Student: How does a binder grip a surface where greasy side chains lie among charged ones, so that covering the former risks stripping water from the latter? My target is a VapC family toxin of a type II toxin-antitoxin system, from the Bacteroidota/Chlorobiota group.

The target sequence: MIYLIDTHVFLWWVQKPEHLSKAAFQAIEDNSNTIYVSTAVAWEINIKMANNKLEAPENILSYVESNRFIPLDINYSHANALLELPEIHTDPFDRIQIAQAHVEDVTFVTRDTQILKYDLINTIKA

The starting minibinder, 65 residues long: MSDEFDYSDEEMEESFARFVRELLALRAARGSSPEEDAEVIARRAAGFYAFWAAQRKVRERRRRQ

This is the structural model for those sequences.
């Protein structure tokens, strides 16, 4: 199985994995699964650190890789797919990840109930 | 997202202990060997410890200001 995890799920995994649902924890723990982390996650974390809203390390990519996660770069196909998204969710960081999950045909792991409403993607409630 | 991820050292220690217990339980159900389990735990713990240590350094720098 191939998954994409959002910013909250990534941070819970590295700090408080007991906050994850059993389904999300098992999906991320299982070595047979591929776990993508979008560049948007690192982008959101870095913005919050710059605004003193979050205490996190400066090189997010190294922690993505050390957790055996795969960085998923944002490309033009992902950006174009934003036009296919209904206006259920407005946060740009979440919208680009929804578009990535759609284009890459991967299951999106999130606790955001608005994202769970997107019919074009498969989701796991974290 | 801000204060939601501001955990004490005690909270982080408890979280790590739970993580190891849950990981061991899942691997025991699969019949894994002790050598395989030790390597998996060490590998998954590397990210956990490294992230936590980096957060502490950021926190310490902020206190000196």
């Amino acid at each position: 199985m191939i998954y994409l995890i959002d910013t909250h799920v990534f941070l819970w995994w590295v700090q408080k994995p007991e906050h994850l649902s059993k389904a999300a924890f098992q999906a991320i723990e299982d070595n047979s699964n591929t776990i993508y982390v979008s560049t948007a996650v690192a982008w959101e974390i870095n913005i919050k650190m710059a605004n003193n809203k979050l205490e996190a390390p400066e090189n997010i990519l190294s922690y993505v890789e050390s957790n055996r996660f795969i960085p998923l770069d944002i490309n033009y196909s992902h950006a174009n797919a934003l036009l296919e998204l209904p206006e259920i969710h407005t946060d740009p960081f979440d919208r680009i990840q929804i578009a990535q999950a759609h284009v890459e045909d991967v299951t999106f792991v999130t606790r955001d109930t608005q994202i769970l409403k997107y019919d074009l993607i498969n989701t796991i409630k974290a | 997202m801000s204060d939601e991820f501001d955990y004490s050292d005690e909270e982080m220690e408890e979280s790590f202990a739970r993580f190891v217990r849950e990981l061991l339980a899942l691997r025991a159900a699969r019949g894994s060997s002790p050598e395989e389990d030790a390597e998996v735990i060490a590998r998954r713990a590397a990210g956990f410890y490294a992230f936590w240590a980096a957060q502490r350094k950021v926190r310490e720098r902020r206190r000196r200001q």

Tutor: It has to combine nonpolar packing with suitable polar partners, here using an opening loop and two helices. The structures and binding effects we discuss are computed predictions, not measurements. Each round mutates the binder and is compared with the working design, the best so far.

Student: What's the likely effect of Glu4→Met and Arg59→His?

Tutor: Likely a loss in binding. Glu4 in the loop hydrogen-bonds to target His8, and Arg59 in the second helix forms a salt bridge with target Glu55. Methionine and a mostly neutral histidine seem poor substitutes, though the variant has no reliable pose to inspect.

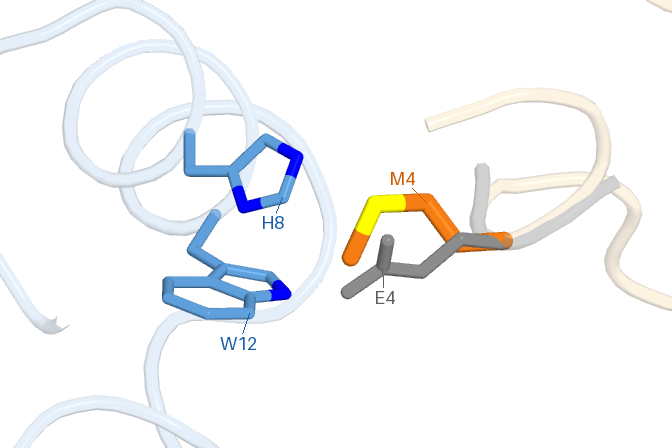
Glu4→Met near target His8 and Trp12, with the old side chain gray, the new one orange and target residues blue. The close-ups each come from a single predicted structure, whose polar contacts are dashed; a bond that most other predictions lack is treated as absent in the text.

Student: If the working design acquires Ser2→Asp, Leu26→Arg, Ala45→Ile and Phe48→Ile, which way does binding move?

Tutor: Downward, most likely. Leu26 in the first helix rests against target Phe25, Gln26 and Glu29, while Phe48 in the second covers target Val14 and Gln15. Adding charge and removing a ring may spoil that packing, but the new placement is uncertain.

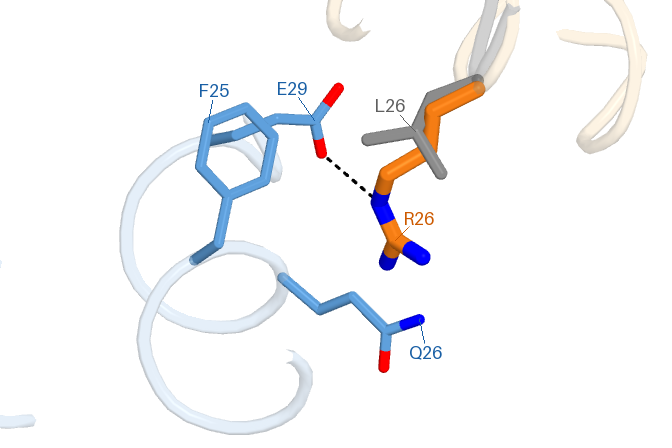
Leu26→Arg beside target Phe25, Gln26 and Glu29.

Student: Is the variant with Tyr7→Met, Arg27→Thr, Phe51→Ala and Arg61→His an improvement?

Tutor: No, a predicted step backward, with no dependable docking. Phe51 lies against target Val14, Gln15, Pro57 and Tyr63, a space alanine can hardly fill. Histidine probably also forfeits Arg61's salt bridge to target Glu58.

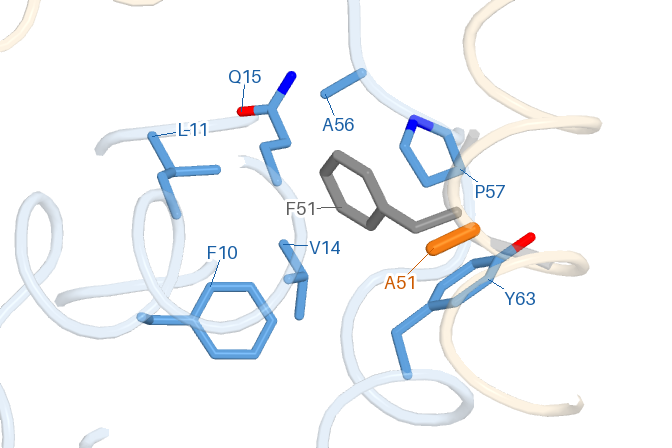
Phe51→Ala overlaid on the earlier pose, among target Val14, Gln15, Pro57 and Tyr63.

Student: Do Tyr7→Gln, Glu11→Trp, Ala54→Trp and Arg59→Val bring stronger binding?

Tutor: No, modelled binding weakens. Little Ala54 sits against target Pro57, where tryptophan may be too bulky, and valine cannot reproduce Arg59's charge pairing with target Glu55. Without a trustworthy new structure, these remain guesses.

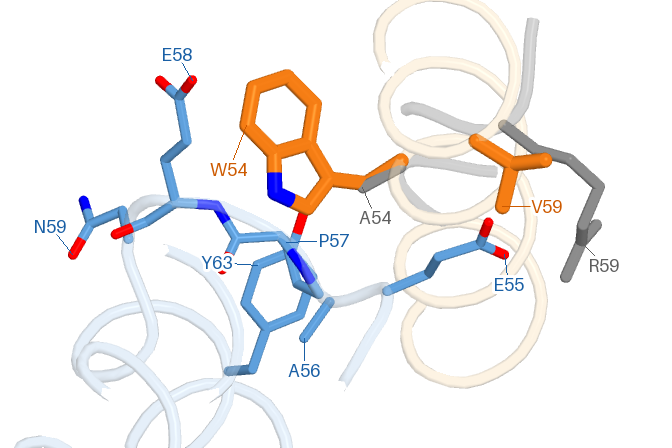
Ala54→Trp and Arg59→Val overlaid on the earlier pose, near target Glu55, Pro57 and Tyr63.

Student: Suppose Phe19→Leu and Arg59→Tyr are introduced. What happens to binding?

Tutor: It probably weakens, and no clear pose emerges. Phe19, on the first helix, meets the rings of target Trp13, Pro17 and Phe25. Leucine offers them less surface, but Arg59's charge disappears too, so either mutation could be responsible.

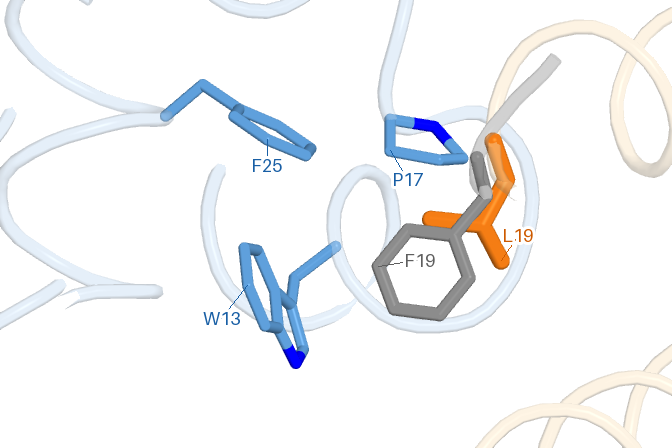
Phe19→Leu with target Trp13, Pro17 and Phe25.

Student: Do Phe5→Leu, Ser15→Leu, Ala54→Phe and Gln55→Phe make the binder less effective?

Tutor: Yes, less effective in the prediction, which cannot place it firmly. Phe5 nestles against target His8, Leu11, Trp12 and Leu54. Ser15 and Gln55 both hydrogen-bond around target Gln15, so greasy replacements may leave polar groups unsatisfied.

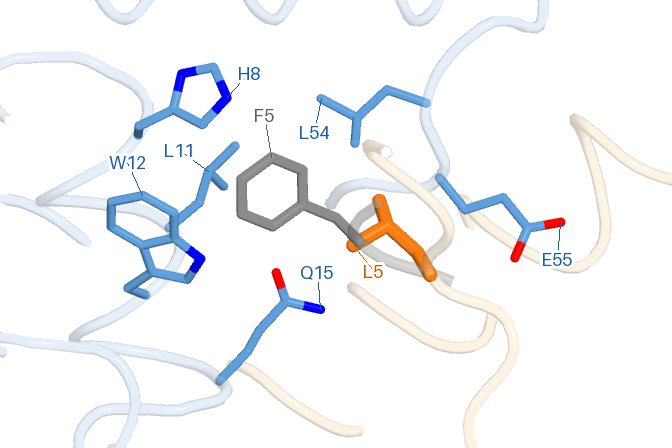
Phe5→Leu overlaid on the earlier pose, near target His8, Leu11, Trp12 and Leu54.

Student: What should I expect from Ser15→Tyr, Phe48→Thr, Ala54→Ile and Arg62→Asn?

Tutor: Likely a loss in binding. Ser15 is close enough to bond to the backbone of target Gln15, so tyrosine may crowd it. Phe48's ring and Arg62's charge, paired with target Glu55, also go. The resulting arrangement is unresolved.

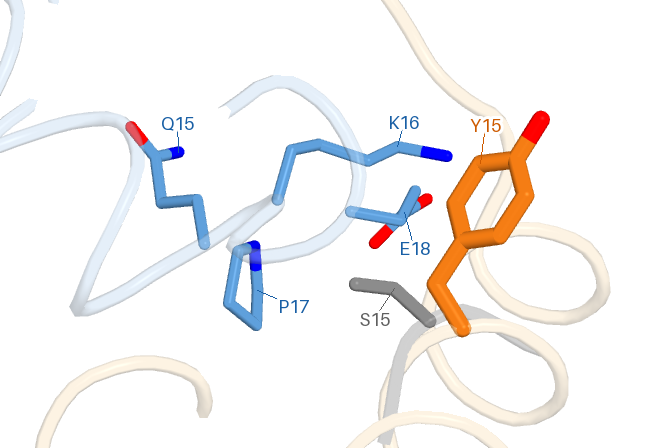
Ser15→Tyr overlaid on the earlier pose, beside target Gln15, Lys16, Pro17 and Glu18.

Student: With Phe5→Pro, Glu11→Ala, Glu22→Asp and Phe48→Ser, where does binding go?

Tutor: Downward, most likely, with no convincing pose. The rings at 5 and 48 both leave the interface, and proline may reshape the loop where its backbone bonds to target Gln15. The starting sequence remains the working design.

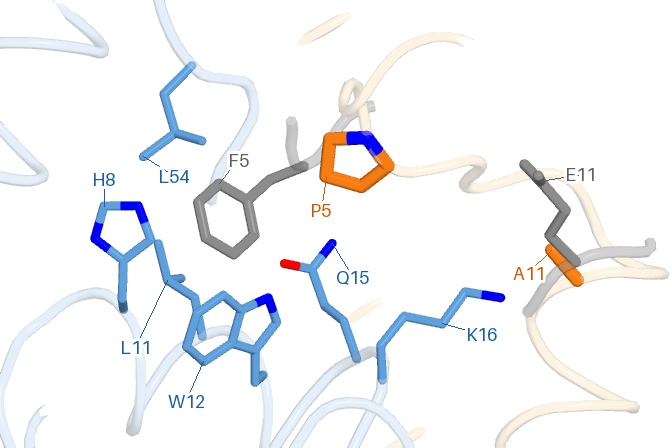
Phe5→Pro and Glu11→Ala overlaid on the earlier pose, near target Trp12, Gln15 and Lys16.

Student: Do Asp6→Asn, Leu26→Ala, Ala29→Glu and Phe51→Tyr amount to an improvement?

Tutor: Yes, a large predicted improvement. Asp6 puts negative charge beside target Glu55, whereas neutral Asn6 hydrogen-bonds to the backbone of target Lys53 and Glu55, plausibly turning repulsion into attraction. Tyr51 keeps phenylalanine's neighbours, Ala26 gives up leucine's packing, and binder Glu29 only grazes target Gln26. No mutation is isolated, and all four enter the working design.

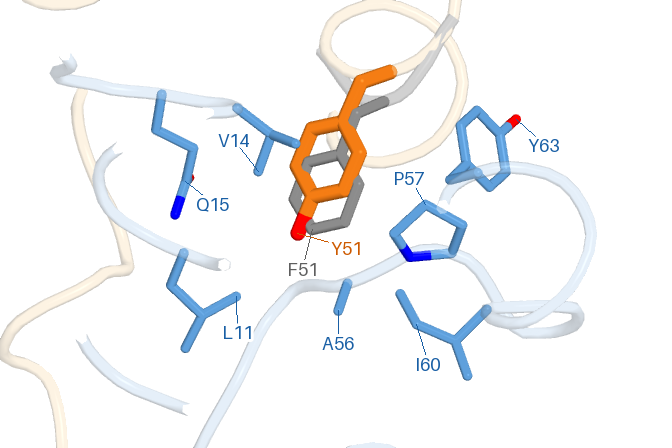
Phe51→Tyr among target Val14, Gln15, Pro57 and Tyr63.

Student: Do Leu23→Ile, Arg44→Pro, Phe48→Met and Tyr51→Asn strengthen binding?

Tutor: No, computed binding weakens sharply. Asparagine is probably too small and polar to replace Tyr51 against target Val14, Pro57 and Tyr63, and Pro44 may disrupt the second helix. No credible pose is available to distinguish these explanations.

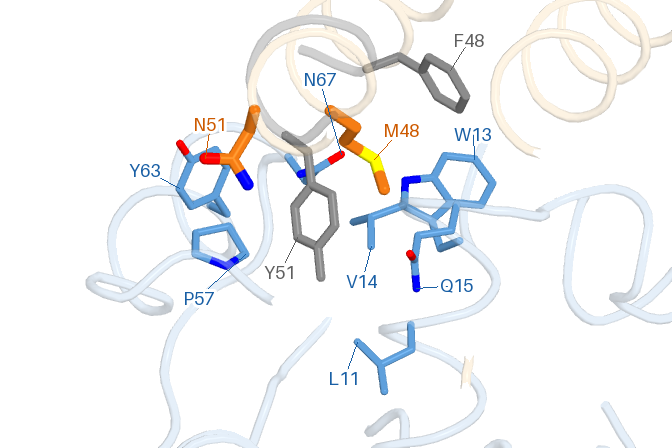
Tyr51→Asn and Phe48→Met overlaid on the earlier pose, near target Val14, Gln15, Pro57 and Tyr63.

Student: Suppose the binder takes Ser2→Tyr, Phe19→Leu, Ala26→Ile and Arg61→Lys. What happens?

Tutor: Binding probably weakens a great deal. Ser2 and Ala26 have little contact to lose, though larger residues might crowd. Leucine removes the ring facing target Trp13 and Phe25, while lysine at least keeps the charge facing target Glu58. The new contacts cannot be read reliably.

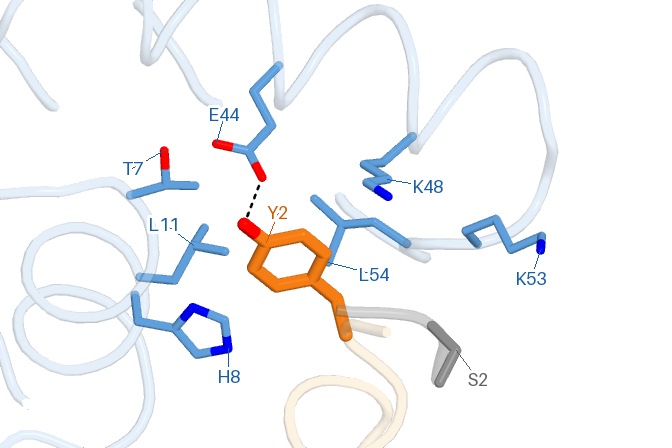
Ser2→Tyr near target His8, Lys48, Lys53 and Leu54.

Student: Do Glu22→Met and Gln55→Ser render the binder less effective?

Tutor: No, it is predicted to be far more effective. Glu22 only brushes target Glu18 and Phe25, whereas Met22 settles against both and against target Pro17. A flexible, uncharged chain plausibly suits this greasy patch with its acidic edge. Ser55 loses glutamine's bond to target Gln15 but still bonds to the backbone of target Glu55, and binder Leu23 now reaches target Phe25. Both mutations carry forward, with their shares of the gain unknown.

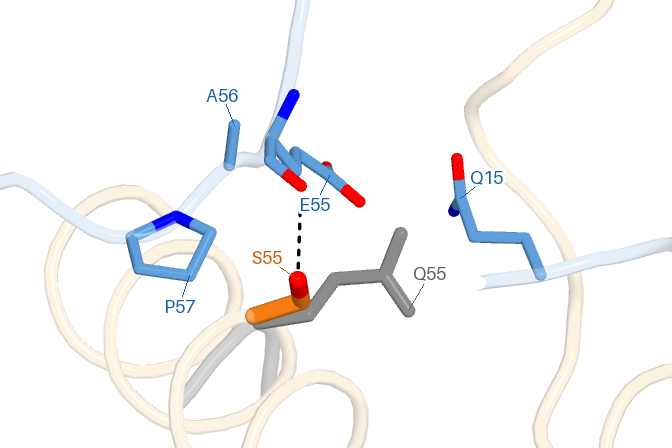
Gln55→Ser beside target Gln15, Glu55, Ala56 and Pro57.

Student: What's the likely effect of Glu4→Ala, Phe5→Val, Leu23→Phe and Arg61→Lys?

Tutor: Likely a large loss. Ala4 drops the bond to target His8, and Val5 abandons Phe5's patch on target His8, Leu11 and Trp12. Binder Glu11 and Ser15 also lose bonds to target Lys16, suggesting that the loop helps seat the first helix.

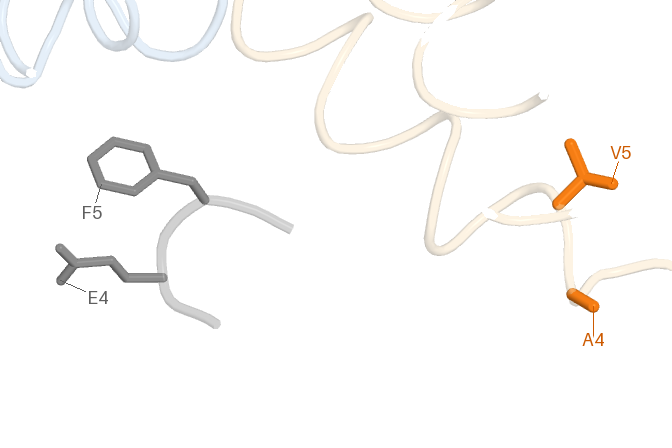
Phe5→Val and Glu4→Ala, with the old binder overlaid on the new pose and no target residue within drawing range.

Student: If the working design acquires Phe5→Val, Asn6→Phe, Glu11→Asp and Val40→Ile, which way does binding move?

Tutor: Steeply downward, most likely. Phe6 reaches target Leu11, Gln15 and Leu54, partly standing in for Phe5, but Asn6's bonds to the target backbone vanish. The shorter Asp11 also loses target Lys16. Moving the ring along the loop apparently fails to compensate.

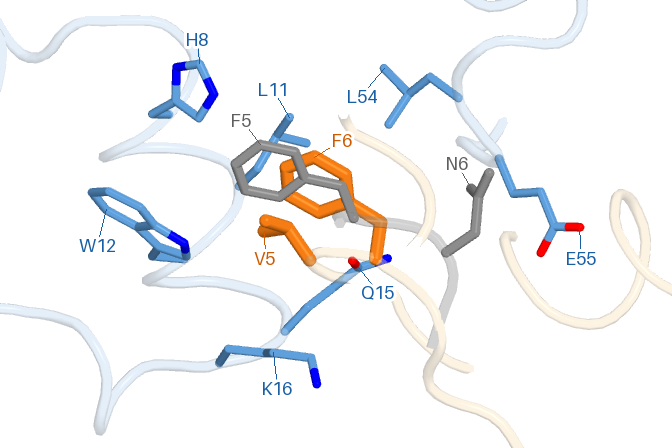
Asn6→Phe and Phe5→Val near target Leu11, Trp12, Gln15 and Leu54.

Student: Is the variant with Phe19→Leu, Phe48→Ile, Tyr51→Trp and Val58→Ala an improvement?

Tutor: No, a predicted step backward. Trp51 reaches further, adding target Phe10, Leu11 and Ile60 among its neighbours and bonding to target Gln15. But Leu19 loses target Trp13, and binder positions 55 and 58 let go of target Glu55. Those losses may mask a useful tryptophan; this round cannot tell.

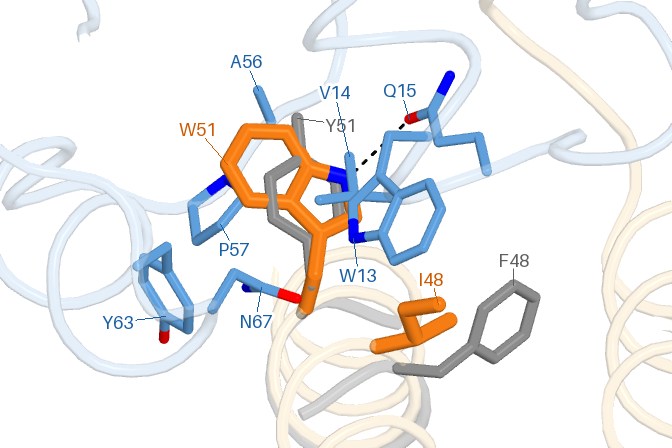
Tyr51→Trp and Phe48→Ile among target Trp13, Val14, Gln15, Pro57 and Tyr63.

Student: Do Asn6→Gln, Phe19→Met, Glu29→Arg and Arg44→Tyr bring stronger binding?

Tutor: No, expected binding falls sharply, leaving the pose in doubt. In the working design, binder Glu29 pairs with target Lys22, which arginine could repel. Arg44 bonds to target Asn31 and the backbone of target Ile28 and Glu29, a network tyrosine is unlikely to match. Changing Asn6 and Phe19 may add to the cost.

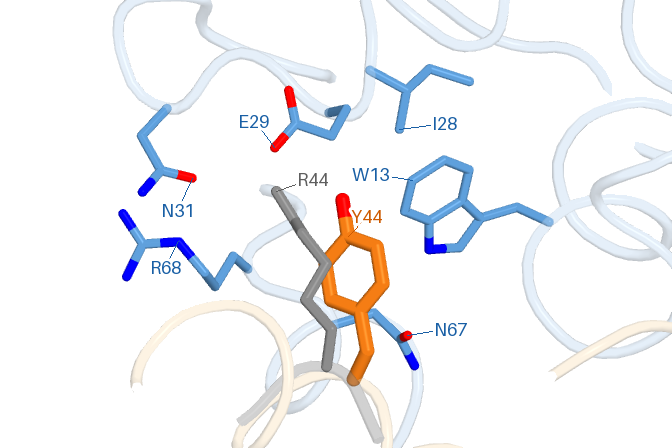
Arg44→Tyr overlaid on the earlier pose, near target Trp13, Ile28, Glu29 and Asn31.

Student: Suppose Tyr7→Phe and Ala50→Pro are introduced. What happens to binding?

Tutor: It probably weakens greatly. Phe7 still lies against target Gln15 and Lys16, and position 50 still skims target Tyr63, so the local contacts don't explain it. Proline may strain the second helix, and binder Asn6 does lose its bond to target Lys53.

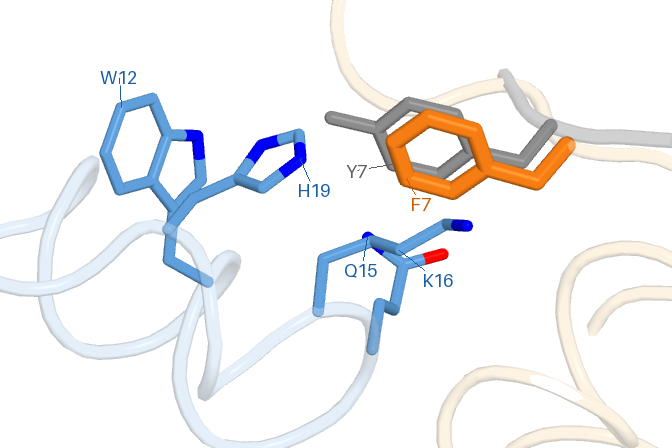
Tyr7→Phe beside target Trp12, Gln15, Lys16 and His19.

Student: Do Leu23→Phe and Phe48→Met make the binder less effective?

Tutor: Yes, less effective as modelled. Phe23 keeps leucine's partners, but Met48 retains only target Pro17, losing target Val14 and Gln15. Nearby, binder Arg44 loses bonds to target Glu29 and Asn31. That suggests a broad ring fits position 48 better, without proving it.

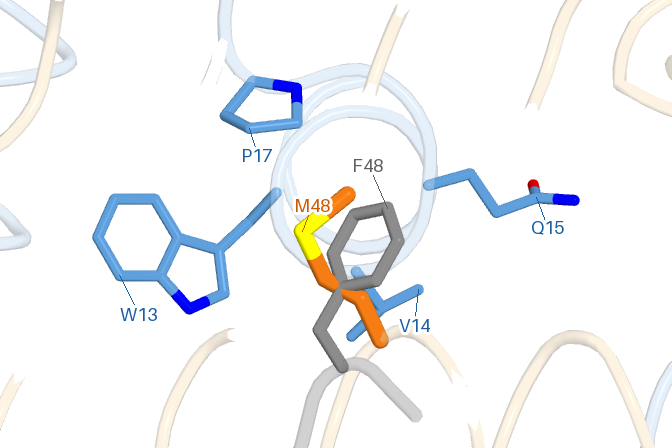
Phe48→Met with target Trp13, Val14, Gln15 and Pro17.

Student: What's the likely effect of Glu11→Asp, Arg18→Ser, Tyr51→Phe and Ser55→Asp?

Tutor: Likely a large loss. The binder adopts a different pose, with Phe51 against target Trp43, Phe93 and their neighbours. Phenylalanine occupies the original site in the starting design, so a likelier culprit is Asp55, bringing negative charge to where serine bonds with target Glu55. That remains an inference.

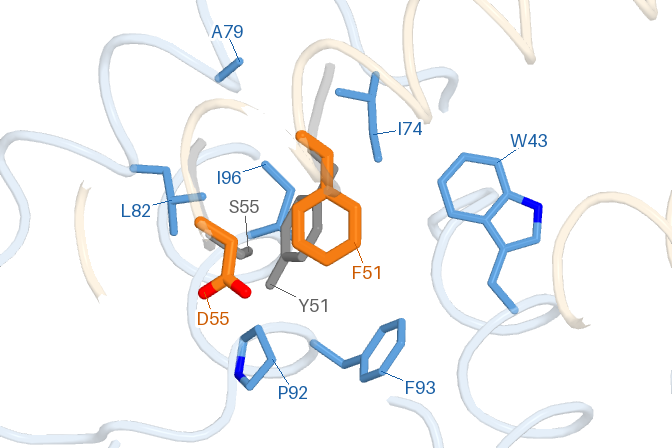
Tyr51→Phe and Ser55→Asp, with the old binder overlaid on the new pose, near target Trp43, Pro92 and Phe93.

Student: Which design comes out best overall?

Tutor: The one carrying Asp6→Asn, Glu22→Met, Leu26→Ala, Ala29→Glu, Phe51→Tyr and Gln55→Ser. It is predicted to bind far better than the start, with a confidently modelled interface.

Its sequence: MSDEFNYSDEEMEESFARFVRMLLAARAERGSSPEEDAEVIARRAAGFYAYWAASRKVRERRRRQ

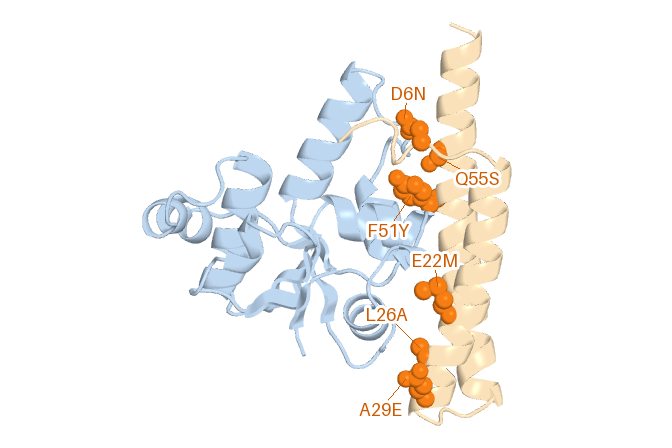
The final complex, with the target pale blue, the binder pale orange and side chains that differ from the start as orange spheres.

Student: So what does this target want from a binder?

Tutor: The predictions favor a nonpolar, largely aromatic core: Phe5 against target Leu11 and Trp12, Phe19 and Met22 against target Pro17 and Phe25, and Phe48 and Tyr51 over target Val14 and Gln15.

Around it, they favor neutral hydrogen-bonding residues, Asn6 and Ser55, along the backbone at target Glu55, and Arg44 reaching the backbone near target Ile28. Opposite charges line the rim, where binder Glu29 meets target Lys22 and binder arginines meet target Glu29, Glu55 and Glu58.

Since the mutations come in groups, each preference is inferred. Still, the predictions argue against giving up the rings at binder positions 5, 19, 48 and 51, putting proline in the second helix, or placing acidic side chains beside target Glu55.